# Mutating a minibinder against a DUF3630 family protein

The target was a DUF3630 family protein from Pseudomonadota: MNQEVPALTKSIDESGRVLYHYWADQTWDGFDSLVKYLEKHWDGVPIEEVDEVYSRRWVLRFNAISIAICHDGLKGTYFVRDDGKSDQTLLESIEADLLRRLP

The starting minibinder had 87 residues: SAAERAEAILAKLREGAAFLAKLVKDNAPISVQEFDEIRKAISLEAREGIDEMAAKGQKLSAEAKKEFKKLFKDLPNHSKEFREMNQ

The predicted pose of the binder on its target:
């Protein structure tokens, strides 16, 4: 049975972190667009920018909160809180805004 | 040699990319999920080869790295095209 993939879904990894999976555009350009959206709309500031041969990992800072945006061809694109803390208020607000913008 | 191994992996990755492009061109009678499984298999094989080279201390030239990055970047574009064509 073929199933529609929502534009944004959540999962919990082995360490208990909430991963926000971005399905709207799983290309490298889609990654760039997500980063630009976070910079412009949420005032995220890139503090790490790592592009490997087959993967990408950027970290954006939002005041005292750091979010990693990751991509590889097997897992797709996702973002996660990357500072060892578990409060999800900012990421939930980002999720809600993305769901309003995405079809 | 490291250069010969890198070129062998590149050649297979180029063949895989061309195969995906042909599936798109022909609008092959497979699901988007099946297309993505093929793409992921192609990606994984090349990634494993690169990881094996790294484990042996073999380095990719700057030129090889650039071509690998381009090919890995282009693979999901084929999936996007296939999905758009089959919506």
């Amino acid at each position: 049975m073929n199933q529609e993939v929502p534009a944004l879904t959540k999962s919990i990894d082995e360490s208990g972190r909430v991963l926000y999976h971005y399905w709207a555009d799983q290309t490298w350009d889609g990654f760039d667009s997500l980063v630009k959206y976070l910079e412009k709309h949420w005032d995220g500031v890139p503090i790490e920018e790592v592009d490997e041969v087959y993967s990408r990992r950027w970290v954006l800072r939002f005041n005292a909160i750091s979010i990693a945006i990751c991509h590889d061809g097997l897992k797709g694109t996702y973002f996660v809180r990357d500072d060892g803390k578990s409060d999800q208020t900012l990421l939930e607000s980002i999720e809600a805004d993305l769901l309003r913008r995405l079809p | 040699s490291a250069a010969e191994r890198a070129e062998a992996i590149l050649a297979k990755l180029r063949e895989g990319a061309a195969f995906l492009a042909k599936l798109v061109k022909d609008n092959a009678p497979i699901s988007v999920q099946e297309f993505d499984e093929i793409r992921k298999a192609i990606s994984l094989e090349a990634r494993e080869g690169i990881d094996e080279m790294a484990a042996k201390g073999q380095k990719l030239s700057a030129e090889a790295k650039k071509e690998f990055k381009k090919l890995f970047k282009d693979l999901p574009n084929h999936s996007k095209e296939f999905r758009e064509m089959n919506q």

Every structure and binding outcome here was computed rather than measured.

## Trial 1: R5T, S43D, R47Q

Given R5T, S43D and R47Q, the model expected diminished binding, so the starting design remained the reference. On binder helix 2, R47 had lain against target Y54 and L74 and formed a salt bridge with target D72. Q47 kept only Y54, while D43 newly met target G73. Binder R39 lost its hydrogen bond to the G73 backbone, and helix 3 traded several contacts. Position 5, on helix 1, stayed off the interface.

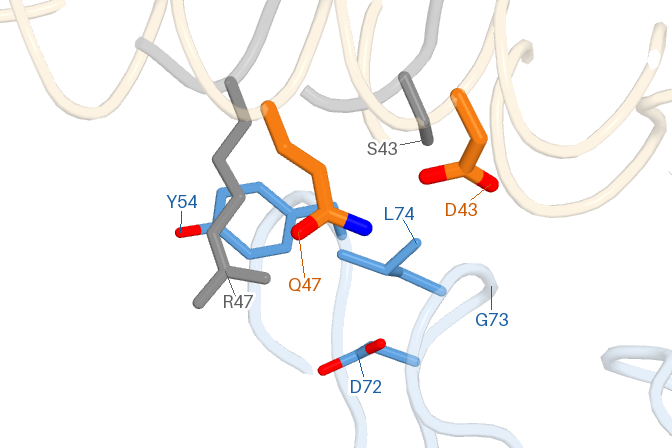
R47Q and S43D near target Y54, D72, G73 and L74, with old side chains gray, new ones orange and target residues blue. Here and below, any dashes link polar atoms that lie close in one sampled model; the text counts only contacts that most of the models share.

## Trial 2: R47Q, D51E

The predicted grip of the R47Q and D51E variant loosened sharply, and it was dropped. In the reference, binder R47 had paired with target D72, and binder D51, a turn along helix 2, had hydrogen-bonded to target Y54. The variant could not be placed reliably, leaving its contacts unknown.

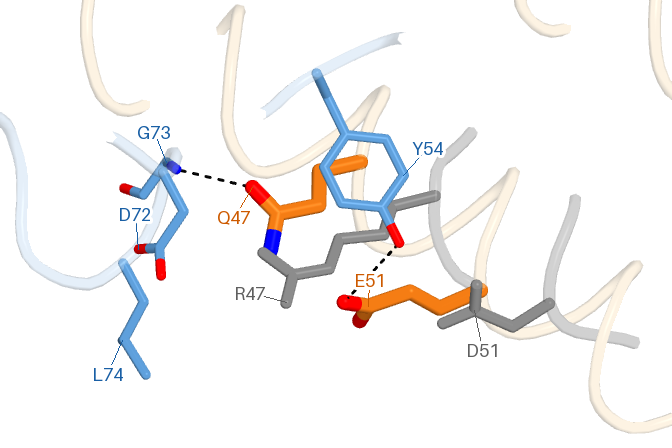
R47Q and D51E beside target Y54, D72, G73 and L74.

## Trial 3: R47M, D51E

With R47M and D51E in place, the binder was predicted to bind better and became the reference. M47 gave up the salt bridge to target D72 but still covered target Y54 and L74. E51 preserved the hydrogen bond to Y54, and binder K80 gained packing against target D25. Only position 47 differed from trial 2, so methionine outperformed glutamine in this background, perhaps because it suited the nonpolar surfaces of tyrosine and leucine.

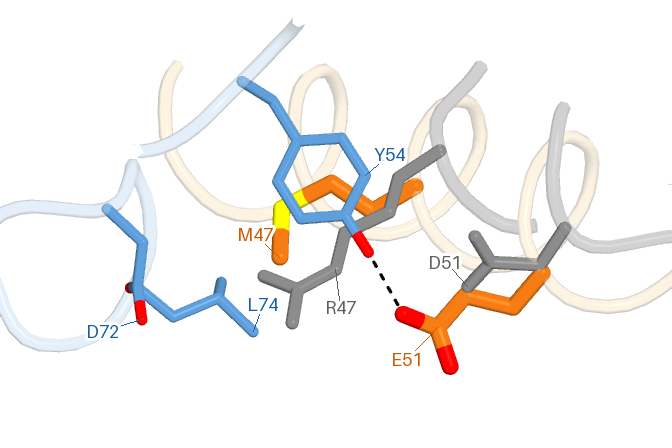
R47M and D51E beside target Y54, D72 and L74.

## Trial 4: S43T, M47Q, P76E

The model indicated that S43T, M47Q and P76E strengthened the interface, and all were carried forward with E51 as the new reference. On helix 3, P76 had simply rested on target T27. E76 kept that contact and added hydrogen bonds to target H71 and the backbone of target W28, which proline's side chain cannot make. S43 had grazed target G73, whereas T43, with its extra methyl group, settled against target L74. Q47 retained methionine's partners.

This design amounted to the trial 2 variant plus S43T and P76E, so one or both of those mutations made the difference between them.

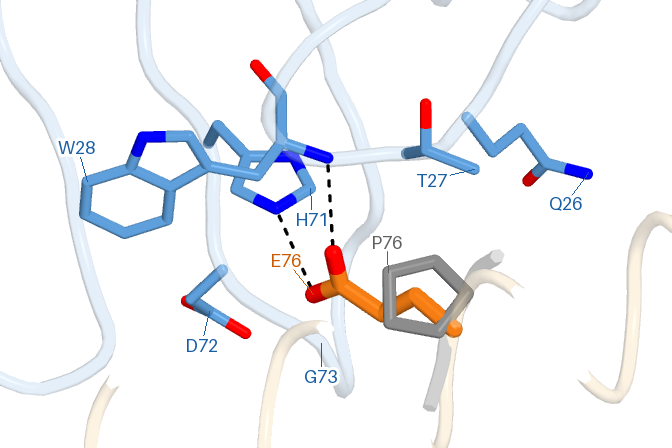
P76E among target T27, W28, H71 and their neighbours.

## Trial 5: T43D, S79L

With T43D and S79L, the modelled complex seemed more loosely bound, and the reference stood. D43 touched target L74 as T43 had, and position 79 on helix 3 made no lasting contact in either form. The contacts did not explain the loss, though a charge beside leucine may have been unfavorable.

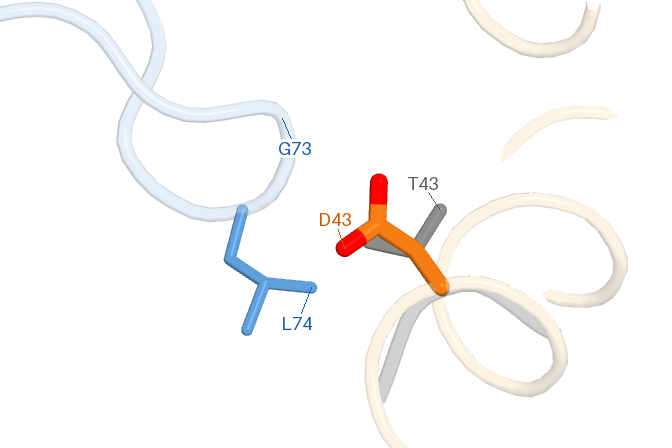
T43D beside target G73 and L74.

## Trial 6: A17V, T43D, I50L

For A17V, T43D and I50L, the predicted outcome was a loss of affinity, and none was kept. D43 reached target G73 as well as L74, L50 on helix 2 replaced isoleucine against target Y54, and position 17 on helix 1 stayed off the interface. Aspartate at 43 had again accompanied a loss, although it was never tested alone.

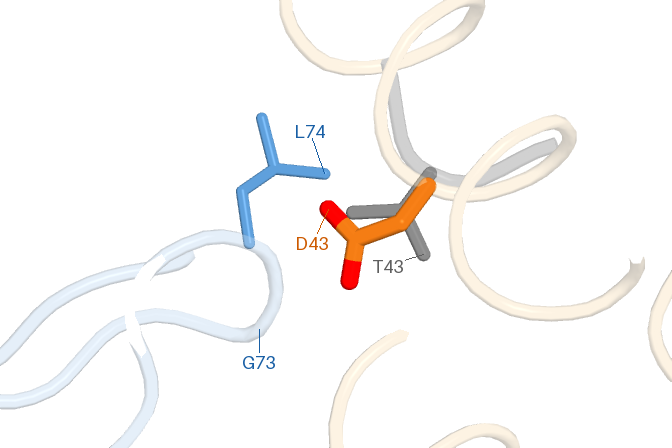
T43D with target G73 and L74.

## Trial 7: Q47Y, E76Y

Given Q47Y and E76Y, the model expected greatly diminished binding, and the reference was unchanged. No dependable bound structure emerged. The bulky rings may have fitted poorly where Q47 had met target Y54 and L74, or where E76 had hydrogen-bonded to target W28 and H71.

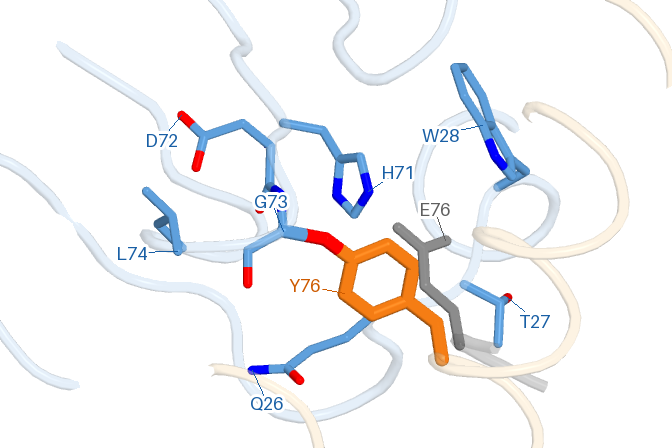
E76Y near target T27, W28, H71 and L74.

## Trial 8: E37T, T43D, E76P

The computed grip of the E37T, T43D and E76P variant loosened greatly, and it was set aside. The binder shifted on the target. P76 held none of glutamate's contacts, and D43 left target L74 and only brushed G73. Binder R39, Q47 and K80 lost their respective links to target G73, L74 and D25. Position 37 on helix 2 had no stable contact before or after, making the other mutations likelier causes.

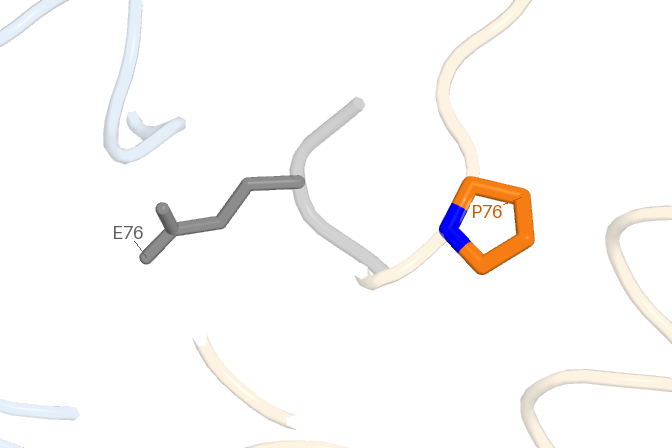
E76P, with the old binder laid onto the new pose and no target residue close enough to draw.

## Trial 9: F19L, E76P

With F19L and E76P in place, the binder was predicted to bind far worse and was discarded. Its position on the target was uncertain. Proline removed the carboxylate that had bonded to target W28 and H71, a plausible cause. However, F19 on helix 1, though outside the interface, might have supported the binder's fold.

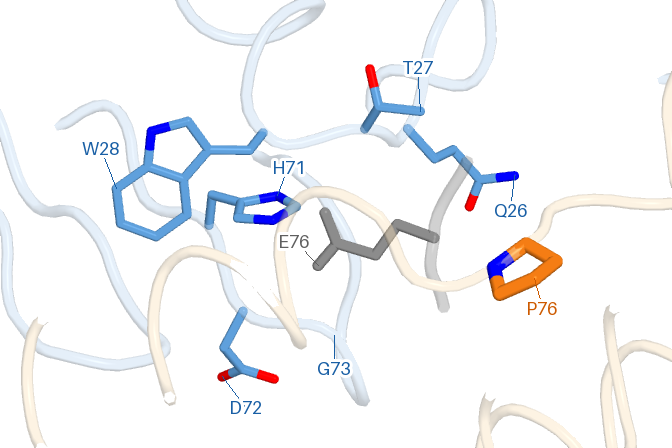
E76P near target T27, W28 and H71, with the variant laid onto the earlier design's pose.

## Trial 10: T43I, L44M, K73W

According to the model, T43I, L44M and K73W severely weakened the interface, so the reference stayed. On helix 2, T43 and L44 had both leaned on target L74, while K73 on helix 3 had lain against target W28. Larger hydrophobic side chains might have seemed suited to those partners, but there was no trustworthy arrangement to explain the result.

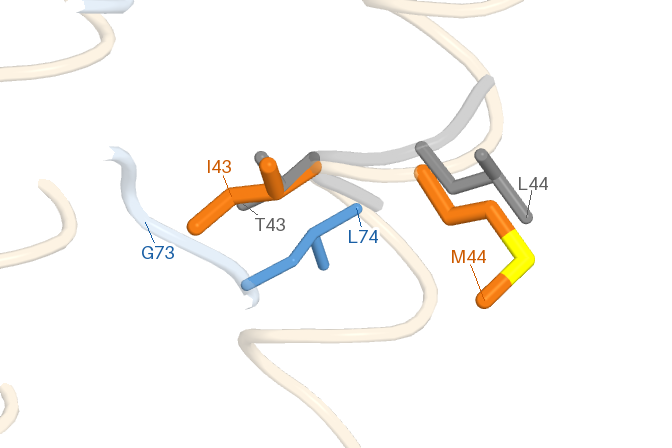
T43I and L44M beside target G73 and L74.

## Trial 11: Q47M, I50L, E76Q

With Q47M, I50L and E76Q, the predicted complex seemed much more loosely bound, and the mutations were dropped. Each new side chain kept its predecessor's contacts, including the hydrogen bonds from position 76 to target W28 and H71. Only the packing of binder E51 against target Y54 disappeared, which hardly explained so large a loss. Neutral glutamine may have made weaker hydrogen bonds than glutamate.

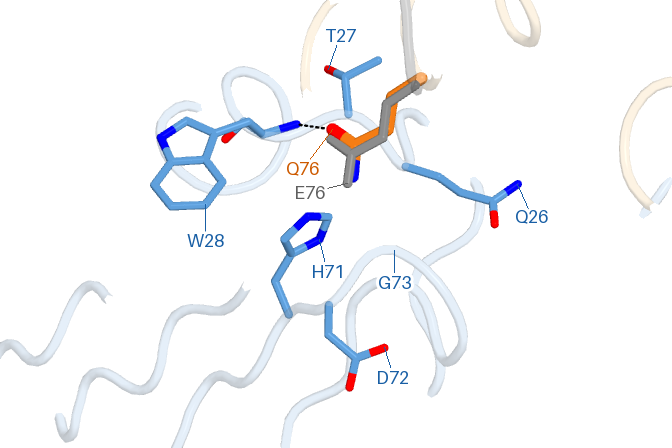
E76Q among target T27, W28 and H71.

## Trial 12: F72Y, E76I

For F72Y and E76I, the prediction was a large loss of affinity, and neither was retained. The model found no convincing placement. F72 on helix 3 had covered target V53 and Y54, where an added hydroxyl may have been hard to accommodate, and isoleucine's side chain could not supply the hydrogen bonds of E76.

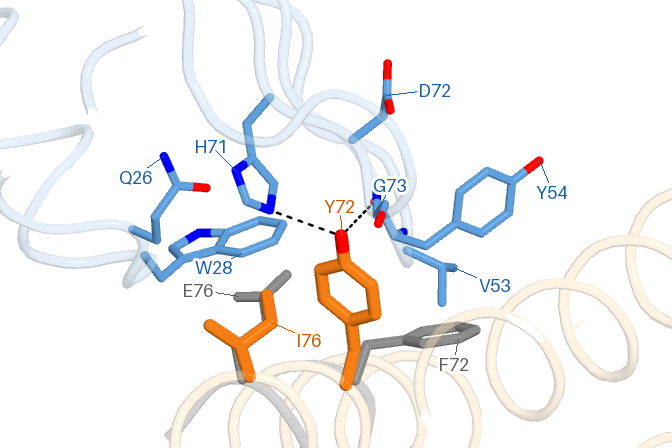
F72Y and E76I near target W28, V53, Y54 and H71.

## Trial 13: T43F, N77S

Given T43F and N77S, the model expected much poorer binding, and the reference held. F43 extended beyond threonine's contact with target L74 to reach Y54 and G73, while S77 on helix 3 lost a faint contact with target T27. Binder K73 gained a salt bridge to target D29, but binder Q47 came off L74, and binder K80 left target D25 and T27. The large ring may have displaced more useful interactions than it added.

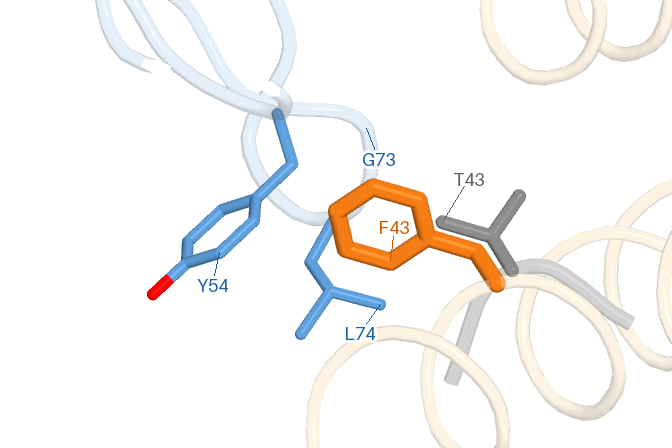
T43F beside target Y54, G73 and L74.

## Trial 14: N77S, Q87N

The modelled grip of the N77S and Q87N variant slackened greatly, and it was not adopted. S77 again lost asparagine's light touch on target T27, while N87, at the binder's tail, newly grazed target Q3. These small changes did not account for the result, although N77S had now appeared in two large losses.

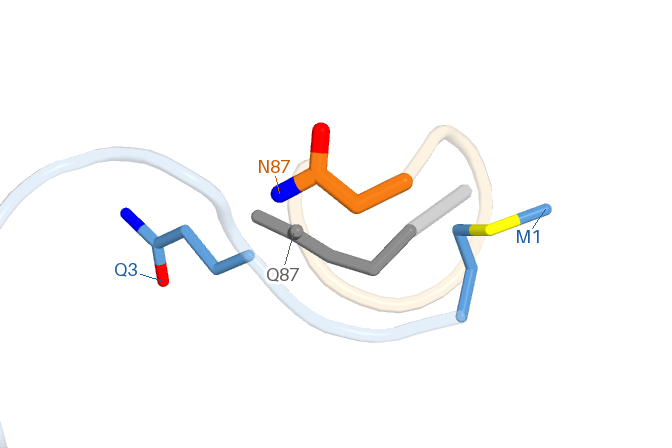
Q87N near target M1 and Q3.

## Trial 15: L44K, I50N

With L44K and I50N in place, the binder was expected to bind worse, and the reference remained. K44 still lay against target L74, but N50 scarcely reached target Y54, and binder E51 lost its packing there too. Replacing isoleucine with a polar side chain probably left the aromatic ring less well covered.

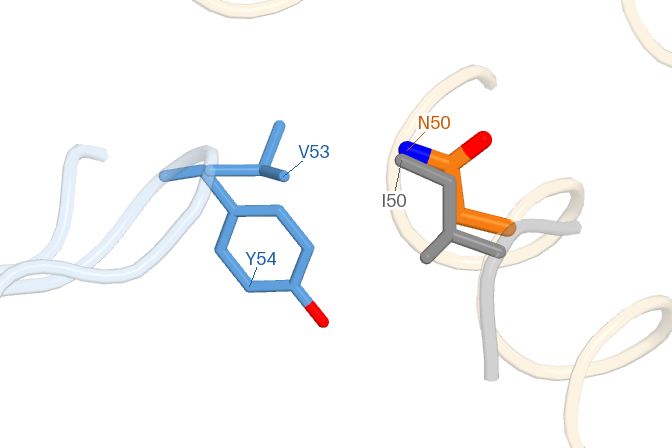
I50N beside target V53 and Y54.

## Trial 16: R39K, L44H, K73E

The model indicated that R39K, L44H and K73E greatly weakened the interface, and none was carried forward. The new residues preserved the respective contacts with target G73, L74 and W28. Elsewhere, binder K40 left L74, and binder E76 lost its hydrogen bonds to target W28 and H71, merely resting against the histidine instead. Repulsion from E73, a helical turn away, may have disturbed E76.

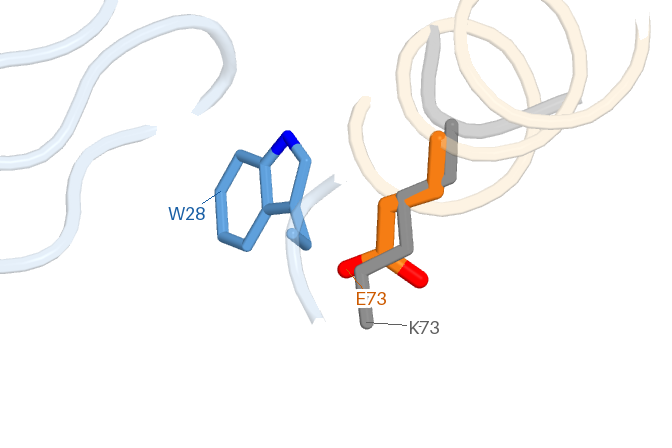
K73E beside target W28.

## Trial 17: K40F, Q47M

With K40F and Q47M, the computed complex seemed less tightly bound, so the reference was kept. F40 on helix 2 met target L74 as lysine had, and M47 retained target Y54 and L74. The contacts offered no explanation. Methionine's earlier advantage may have depended on its background, or been outweighed by K40F.

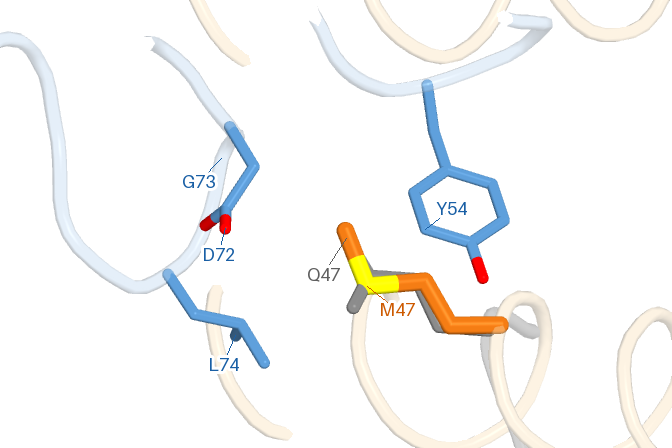
Q47M near target Y54, D72, G73 and L74.

## Trial 18: Q47R, I50V, K65I

For Q47R, I50V and K65I, the predicted outcome was a steep loss of affinity, and the variant was dropped. R47 restored the salt bridge with target D72 while keeping Y54 and L74. However, the shorter V50 no longer held target Y54, and I65 on helix 3 only skimmed target V53, against which lysine had packed. The salt bridge apparently could not compensate.

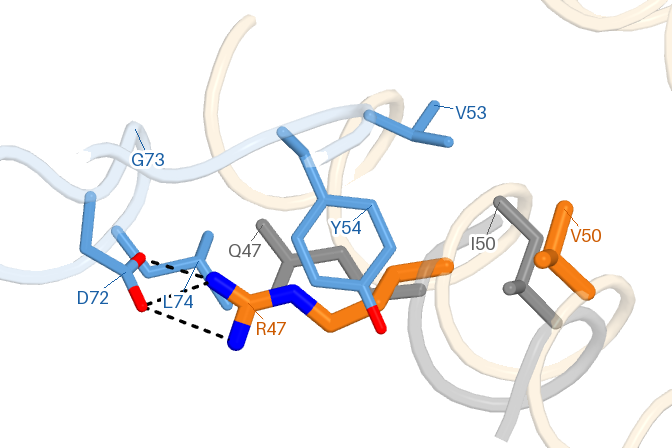
Q47R and I50V near target V53, Y54, D72 and L74.

## The final design and what the predictions favored

The best design came from trial 4. It carried S43T, R47Q, D51E and P76E and was predicted to bind far better than the start, with a confidently modelled interface.

Final sequence: SAAERAEAILAKLREGAAFLAKLVKDNAPISVQEFDEIRKAITLEAQEGIEEMAAKGQKLSAEAKKEFKKLFKDLENHSKEFREMNQ

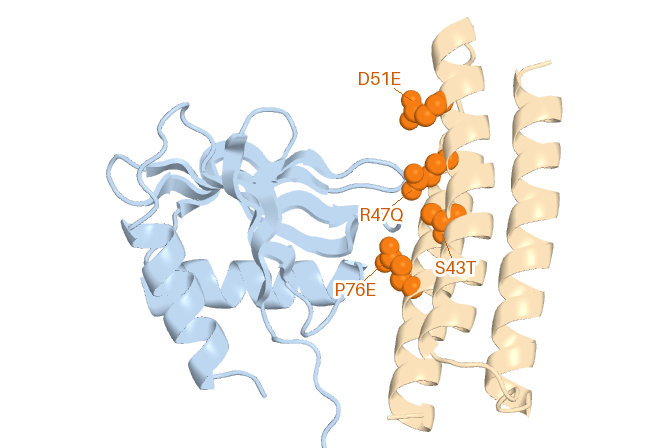
The whole final complex, with the target pale blue, the binder pale orange and side chains that differ from the start as orange spheres.

On helix 2, the predictions favored close packing around target L74 and Y54. Binder K40, T43, L44 and Q47 surrounded the leucine, with a small, uncharged residue apparently preferred at 43, while binder R39 hydrogen-bonded to the adjacent G73 backbone. Binder Q47, I50 and E51 covered the tyrosine, suggesting a need for enough hydrophobic reach at 50 and a hydrogen-bonding group at 51. Position 47 needed no salt bridge, and the merit of glutamine there depended on the surrounding sequence.

On helix 3, the favored design set K65 and the aromatic F68 and F72 against target V53, with F72 also meeting Y54. Binder K69 and K73 lay against target W28, and binder K80 paired with target D25. Glutamate appeared best at 76, where it touched target T27 and hydrogen-bonded to target H71 and the W28 backbone. Every variant that replaced it was predicted to bind far worse.

The predictions disfavored variants with aspartate or large hydrophobic residues at 43, shorter or polar residues at 50, glutamate or tryptophan at 73, or serine at 77. Because these mutations always came with others, their individual costs remained inferences.